# Mutating a nanobody against a Rhodococcus RlpA-like protein

The target was the RlpA-like double-psi beta-barrel domain-containing protein of Rhodococcus globerulus.

Target sequence: MSADTDYVVAISARIWTRALCGKQILASSGPRSVTVTIVDTCPGCAAGDLDLSPAAFKRLGNLSDGRIPVRWRFIG

Starting nanobody, numbered sequentially along the chain: QVQLVESGGGSVQAGGSLRLSCAASGSTSIINTMGWFRQAPGKEREGVAALKIRFRYTYYANSVKGRFTVSLDNAKNTVYLQMNSLKPEDTALYYCAAASRPNYKLLKPEEYEYWGQGTQVTVSA

Nothing was measured at the bench; every structure and every effect on binding here was computed.

## Variant 1

The mutation p.Arg101Asp replaced a CDR3 arginine that paired with target Asp49 but lay near target Arg67. Predicted affinity stood above that of the starting design, making this the baseline. Asp101 formed a salt bridge with Arg67, and relieving the repulsion between two arginines probably helped.

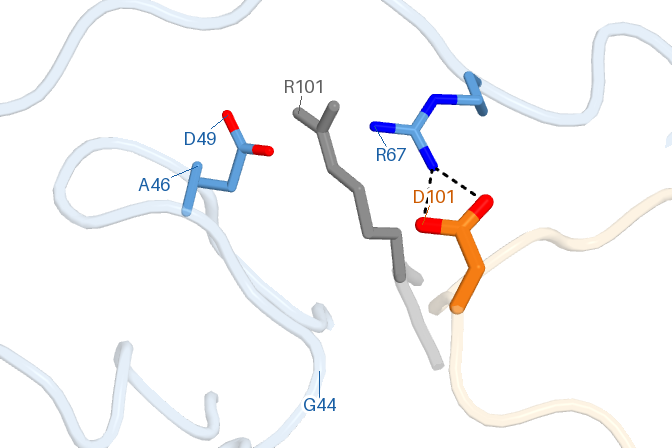
Binder p.Arg101Asp near target Asp49 and Arg67, with the old side chain gray, the new one orange and target residues blue. In every panel, a dashed line is a polar contact in that particular model; some don't hold up in repeat predictions, and the text doesn't count them.

## Variant 2

This variant combined p.Phe55Leu and p.Asn103Lys. In CDR2, Phe55 had covered target Val8 and Asp51 through Pro54, while Asn103 lay against target Gly66 and Arg67. Modelled affinity was far lower than the baseline's. Leu55 kept only Asp51, picking up target Ser2 and Val9, and Lys103 merely grazed Gly66. Binder Arg54 also lost its salt bridge to Asp51, suggesting wider disruption of CDR2.

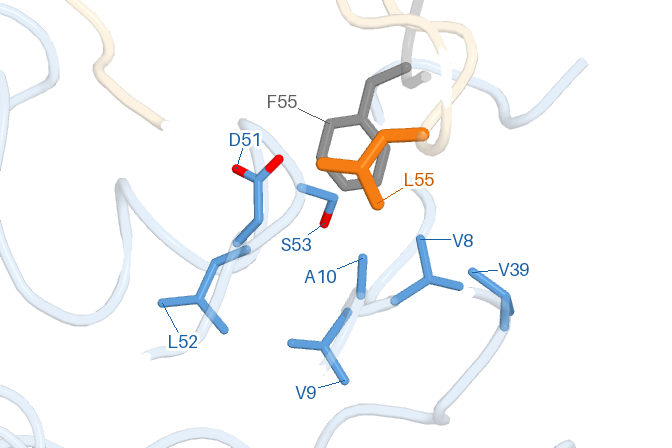
Binder p.Phe55Leu beside target Val8, Val9 and Asp51 through Ser53.

## Variant 3

The mutation p.Pro102Leu removed a CDR3 proline nestled against target Cys42, Cys45 and Asp51. The prediction was that it weakened binding, so proline stayed. Leucine retained Cys45 and Asp51 but lost Cys42. The compact proline ring probably fitted better, and may have held the loop in shape.

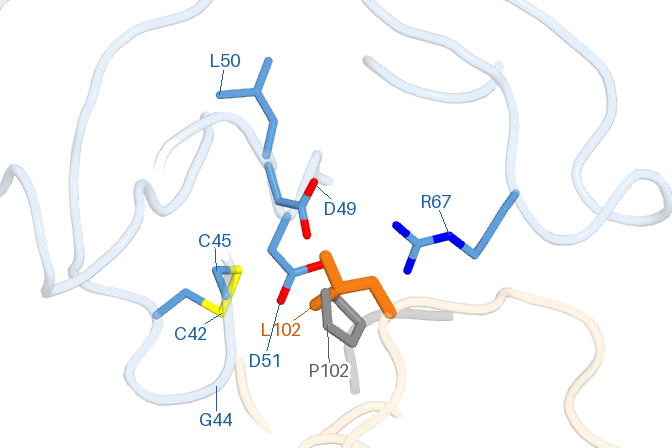
Binder p.Pro102Leu among target Cys42, Cys45 and Asp51.

## Variant 4

In CDR1, p.Ile30Leu changed a residue that only brushed target Pro43. If tested, it would be expected to come out about level with the baseline, which was kept. Leu30 sat more closely against Pro43, but exchanging similar hydrophobic side chains at this edge apparently mattered little.

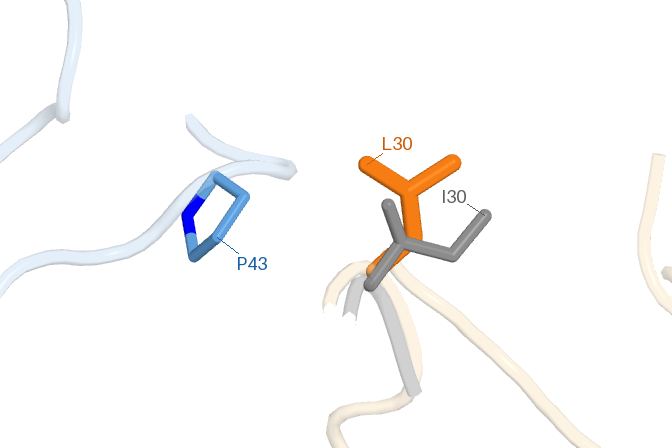
Binder p.Ile30Leu next to target Pro43.

## Variant 5

Here p.Lys52Tyr accompanied p.Asn103Ser. Lys52 had formed a salt bridge with target Asp51, and Asn103 had touched target Gly66 and Arg67. In the model the pair looked like an improvement, and it became the baseline. Tyr52 both hydrogen-bonded to Asp51 and lay against it, while Ser103 kept Arg67. That added packing may have outweighed the lost charge pair, though neither mutation was tried alone.

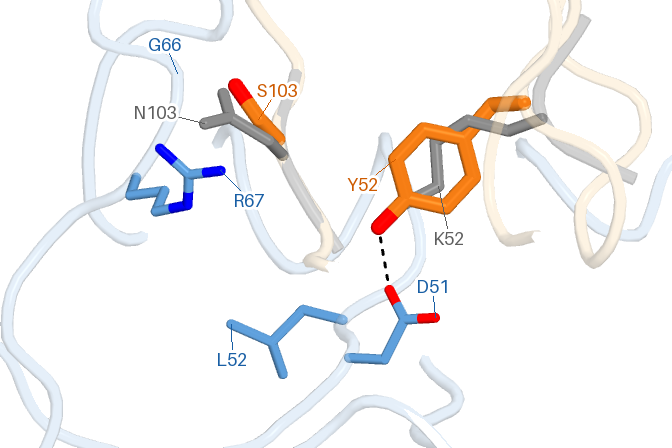
Binder p.Asn103Ser and p.Lys52Tyr with target Asp51, Leu52, Gly66 and Arg67.

## Variant 6

The mutation p.Tyr52Ala removed the ring and hydroxyl that engaged target Asp51. Computed affinity fell below the baseline's, and tyrosine stayed. Ala52 made no lasting contact, and binder Asn32 also lost its hydrogen bond to Asp51. Position 52 seemed to need enough reach to meet that carboxylate.

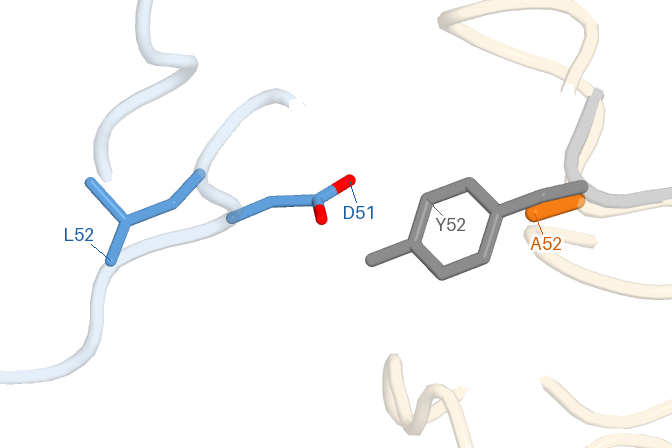
Binder p.Tyr52Ala near target Asp51 and Leu52.

## Variant 7

This variant paired p.Ser103Gly with p.Tyr104Glu. Ser103 had rested on target Arg67. Tyr104 had contacted target Pro54, Phe57 and Leu63, and hydrogen-bonded to the backbones of target Leu52 and Gly66. Predicted affinity was much lower than the baseline's. The model could not place this nanobody reliably, so any explanation is tentative: a carboxylate would suit that hydrophobic patch poorly, and glycine could loosen the loop.

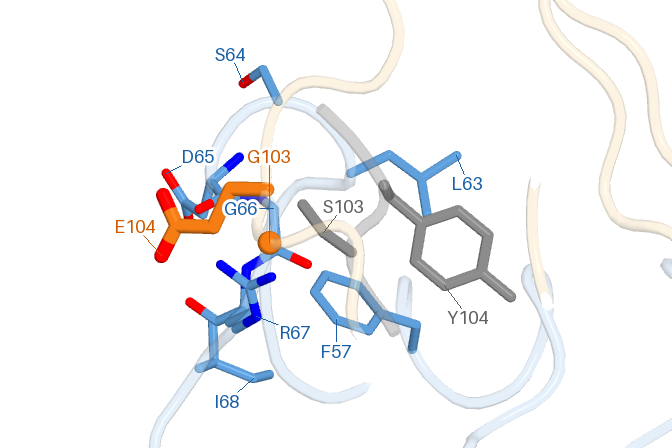
Binder p.Tyr104Glu and p.Ser103Gly, laid onto the earlier pose, near target Phe57, Leu63, Gly66 and Arg67.

## Variant 8

Next came p.Tyr52Arg with p.Pro102Leu. Tyr52 had engaged target Asp51, and Pro102 had touched target Cys42, Cys45 and Asp51, with a backbone hydrogen bond to target Arg67. The pair was predicted to weaken binding greatly and was dropped. Arg52 formed a salt bridge with Asp51 without the ring's packing, Leu102 lost Cys42 and Arg67, and binder Asn32 let go of Asp51. Leucine alone had cost less on an earlier baseline, so arginine probably added to the penalty.

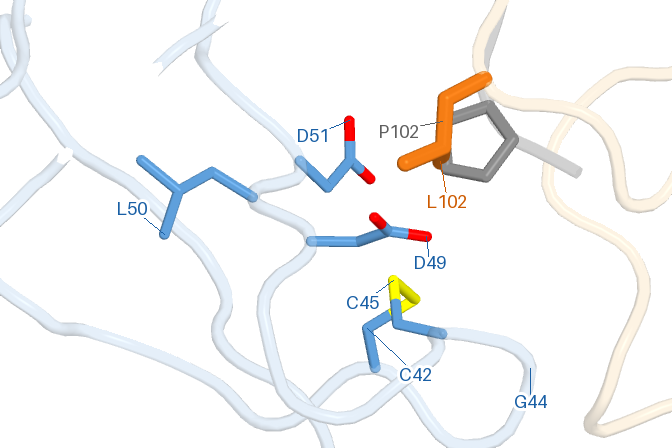
Binder p.Pro102Leu beside target Cys42, Cys45 and Asp51.

## Variant 9

The mutations p.Tyr57Asn and p.Asp101Ser replaced a CDR2 ring lying on target Asp4, Pro54 and Leu63, and the acid paired with target Arg67. In an assay, this variant would be expected to finish far behind the baseline. Asn57 hydrogen-bonded to Asp4, and Ser101 to Arg67. Uncovering Pro54 and Leu63 was a plausible cost, though the lost salt bridge could also have contributed.

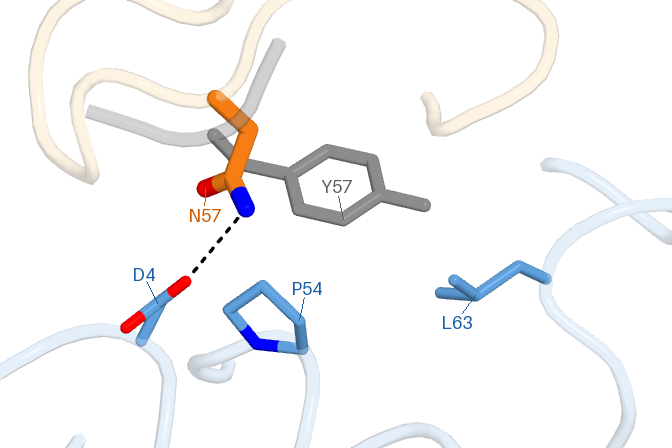
Binder p.Tyr57Asn with target Asp4, Pro54 and Leu63.

## Variant 10

Both p.Asn32Lys and p.Tyr52Arg replaced hydrogen-bond partners of target Asp51. Frankly, the modelled result looked like a large step backward, and the baseline stood. Arg52 again paired with Asp51, but Lys32 found no stable partner, and binder Pro102 lost its backbone bond to target Arg67. Extra positive charge apparently could not replace well-fitted neutral groups.

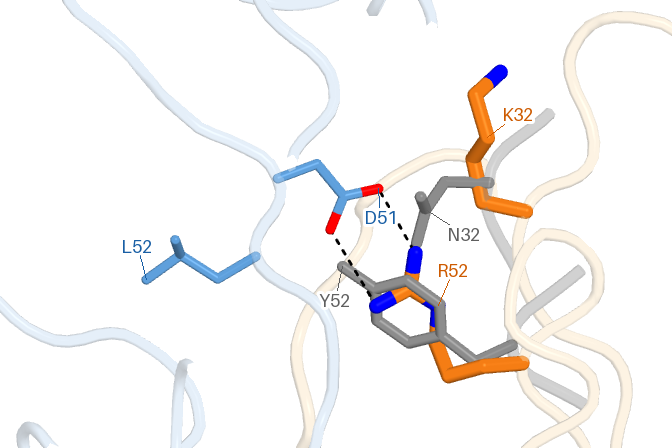
Binder p.Tyr52Arg and p.Asn32Lys near target Asp51 and Leu52.

## Variant 11

This variant joined p.Tyr52His to p.Pro102Met, altering the tyrosine on target Asp51 and the proline against target Cys42, Cys45 and Asp51. Predicted affinity stood below that of the baseline, which was retained. His52 kept the hydrogen bond but not the packing, and binder Asn32 lost its bond to Asp51. Met102 reached target Asp49 but gave up Cys42 and the backbone bond to target Arg67. Either poorer fit could have been responsible.

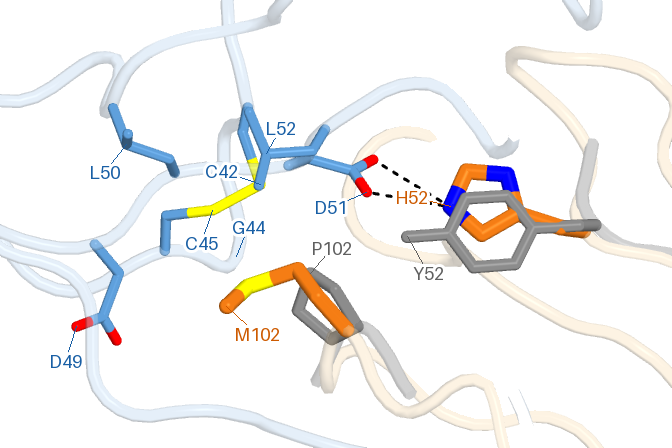
Binder p.Pro102Met and p.Tyr52His among target Cys42, Cys45, Asp49 and Asp51.

## Variant 12

The mutations p.Phe55His and p.Ser103His changed the ring covering target Val8 and Asp51 through Pro54, and the serine on target Arg67. Computed affinity was far lower than the baseline's. No trustworthy binding geometry emerged, leaving the cause uncertain. Histidine may have been too polar at position 55, too bulky at 103, or both.

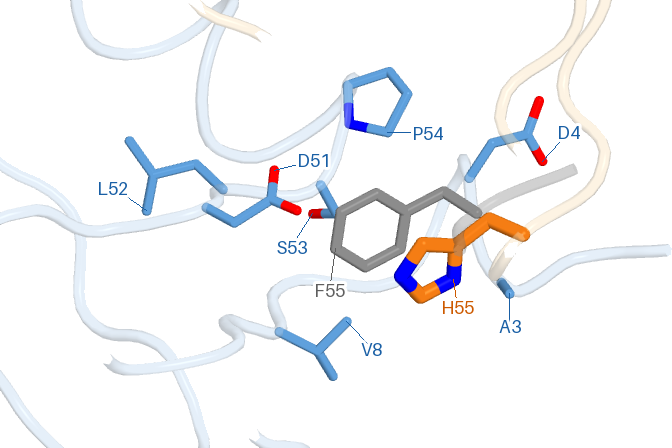
Binder p.Phe55His, laid onto the earlier pose, near target Val8 and Asp51 through Pro54.

## Variant 13

Here p.Ser29Tyr came with p.Asp101Lys. In CDR1, Ser29 had scarcely reached target Pro43, while Asp101 had paired with target Arg67. Together they were predicted to strengthen binding, and both entered the baseline. Tyr29 lay against Pro43, whereas Lys101 only skimmed target Gly44 and Arg67. The aromatic contact with proline may have supplied the gain, but it was never isolated. The salt bridge from position 101 was dispensable in this combination.

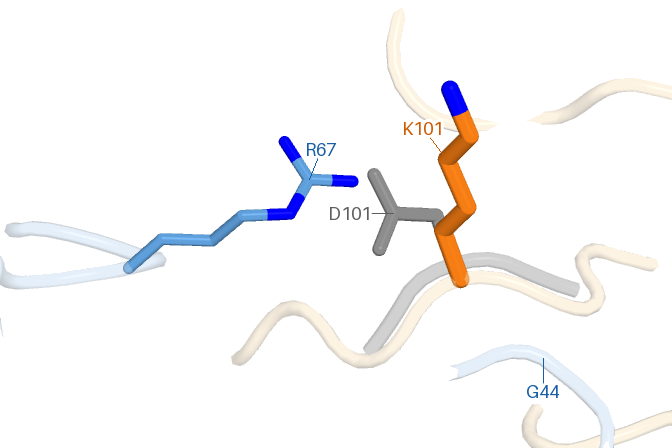
Binder p.Asp101Lys near target Gly44 and Arg67.

## Variant 14

This variant carried p.Asn32His and p.Lys105His. Asn32 by then made only glancing contact with target Asp51, and CDR3 Lys105 lay along target Ser64, Asp65 and Gly66. If tested, the pair should trail the baseline by a wide margin, according to the model. Yet His32 hydrogen-bonded to Asp51, and His105 to the backbone of Ser64 through Gly66. The contacts did not explain the loss.

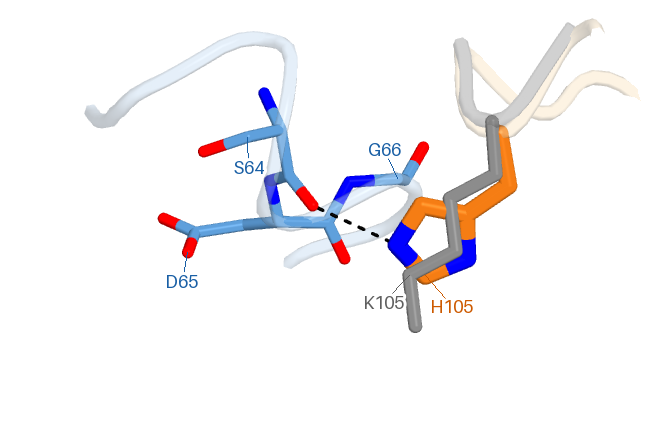
Binder p.Lys105His along target Ser64, Asp65 and Gly66.

## Variant 15

The mutations p.Tyr57Trp and p.Tyr104Lys changed two rings that shared target Pro54 and Leu63, with Tyr104 also touching target Phe57. The prediction looked like a major setback, and both tyrosines stayed. Trp57 preserved its predecessor's contacts. Lys104 gained a salt bridge to target Asp51 but lost Pro54, and binder Pro102 lost its backbone bond to target Arg67. Burying charge in this hydrophobic patch seemed a likely cost, although tryptophan's bulk could not be excluded.

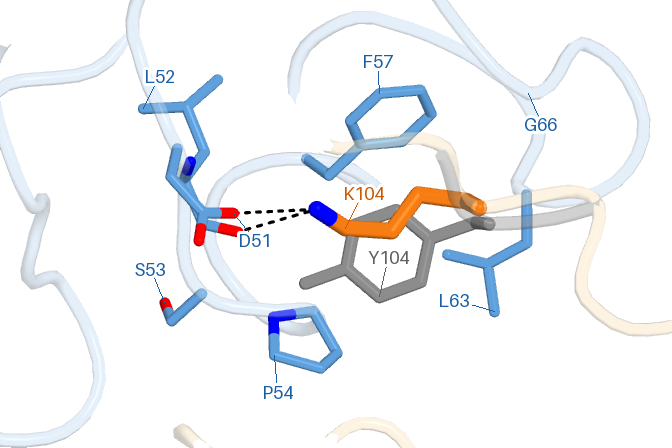
Binder p.Tyr104Lys among target Asp51, Pro54, Phe57 and Leu63.

## Variant 16

The mutations p.Asn32Gly and p.Pro102Ser replaced the asparagine grazing target Asp51 and the proline against target Cys42, Cys45 and Asp51. Modelled affinity stood far below the baseline's. Gly32 had no persistent contact, and Ser102 kept only the backbone bond to target Arg67. Lost packing and looser loops probably both counted.

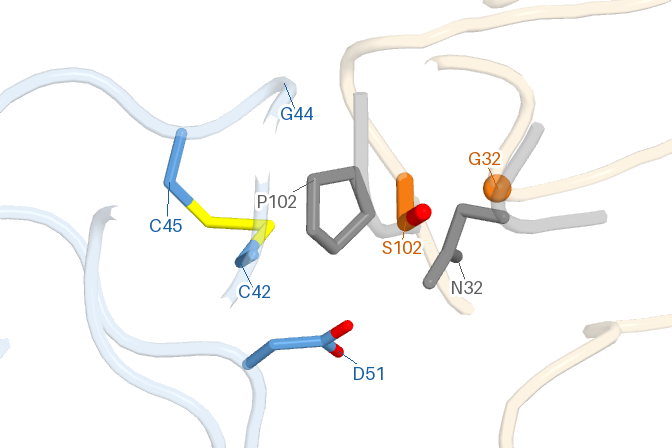
Binder p.Pro102Ser and p.Asn32Gly near target Cys42, Cys45 and Asp51.

## What the predictions favored

Variant 13 was the best overall, carrying p.Ser29Tyr, p.Lys52Tyr, p.Arg101Lys and p.Asn103Ser relative to the start. Its predicted binding was far better than the starting design's, and its interface was modelled with confidence.

Final sequence: QVQLVESGGGSVQAGGSLRLSCAASGSTYIINTMGWFRQAPGKEREGVAALYIRFRYTYYANSVKGRFTVSLDNAKNTVYLQMNSLKPEDTALYYCAAASKPSYKLLKPEEYEYWGQGTQVTVSA

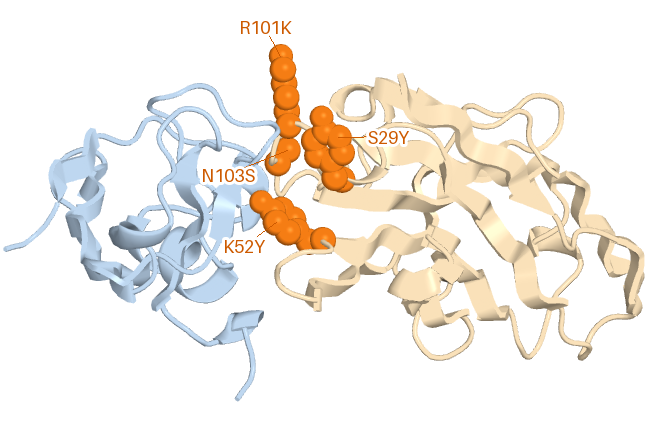
The final complex, with the target pale blue, the binder pale orange and side chains differing from the start as orange spheres.

The predictions favored aromatic cover over the surface around target Pro54. Binder Phe55 spanned target Val8 to Pro54, Tyr57 covered Pro54 and Leu63, and Tyr104 added Phe57 and backbone hydrogen bonds. Variants with smaller or charged residues at these positions fared badly, though each carried a second mutation.

At target Asp51, the predictions favored a tyrosine at binder position 52 that both packed and hydrogen-bonded. Binder Arg54, never mutated, supplied salt bridges to target Asp40 and Asp51. Proline was preferred at 102, against target Cys42 and Cys45, and every variant replacing it lost ground.

At the rim, the best design placed Tyr29 on target Pro43, a small Ser103 and Glu111 against target Arg67, and Lys105 along target Ser64 through Gly66. Position 101 accepted either charge in the right context, although aspartate beat arginine directly. The predictions argued against crowding more basic residues around Asp51, replacing binder Asn32, or trading close packing for a new salt bridge or hydrogen bond.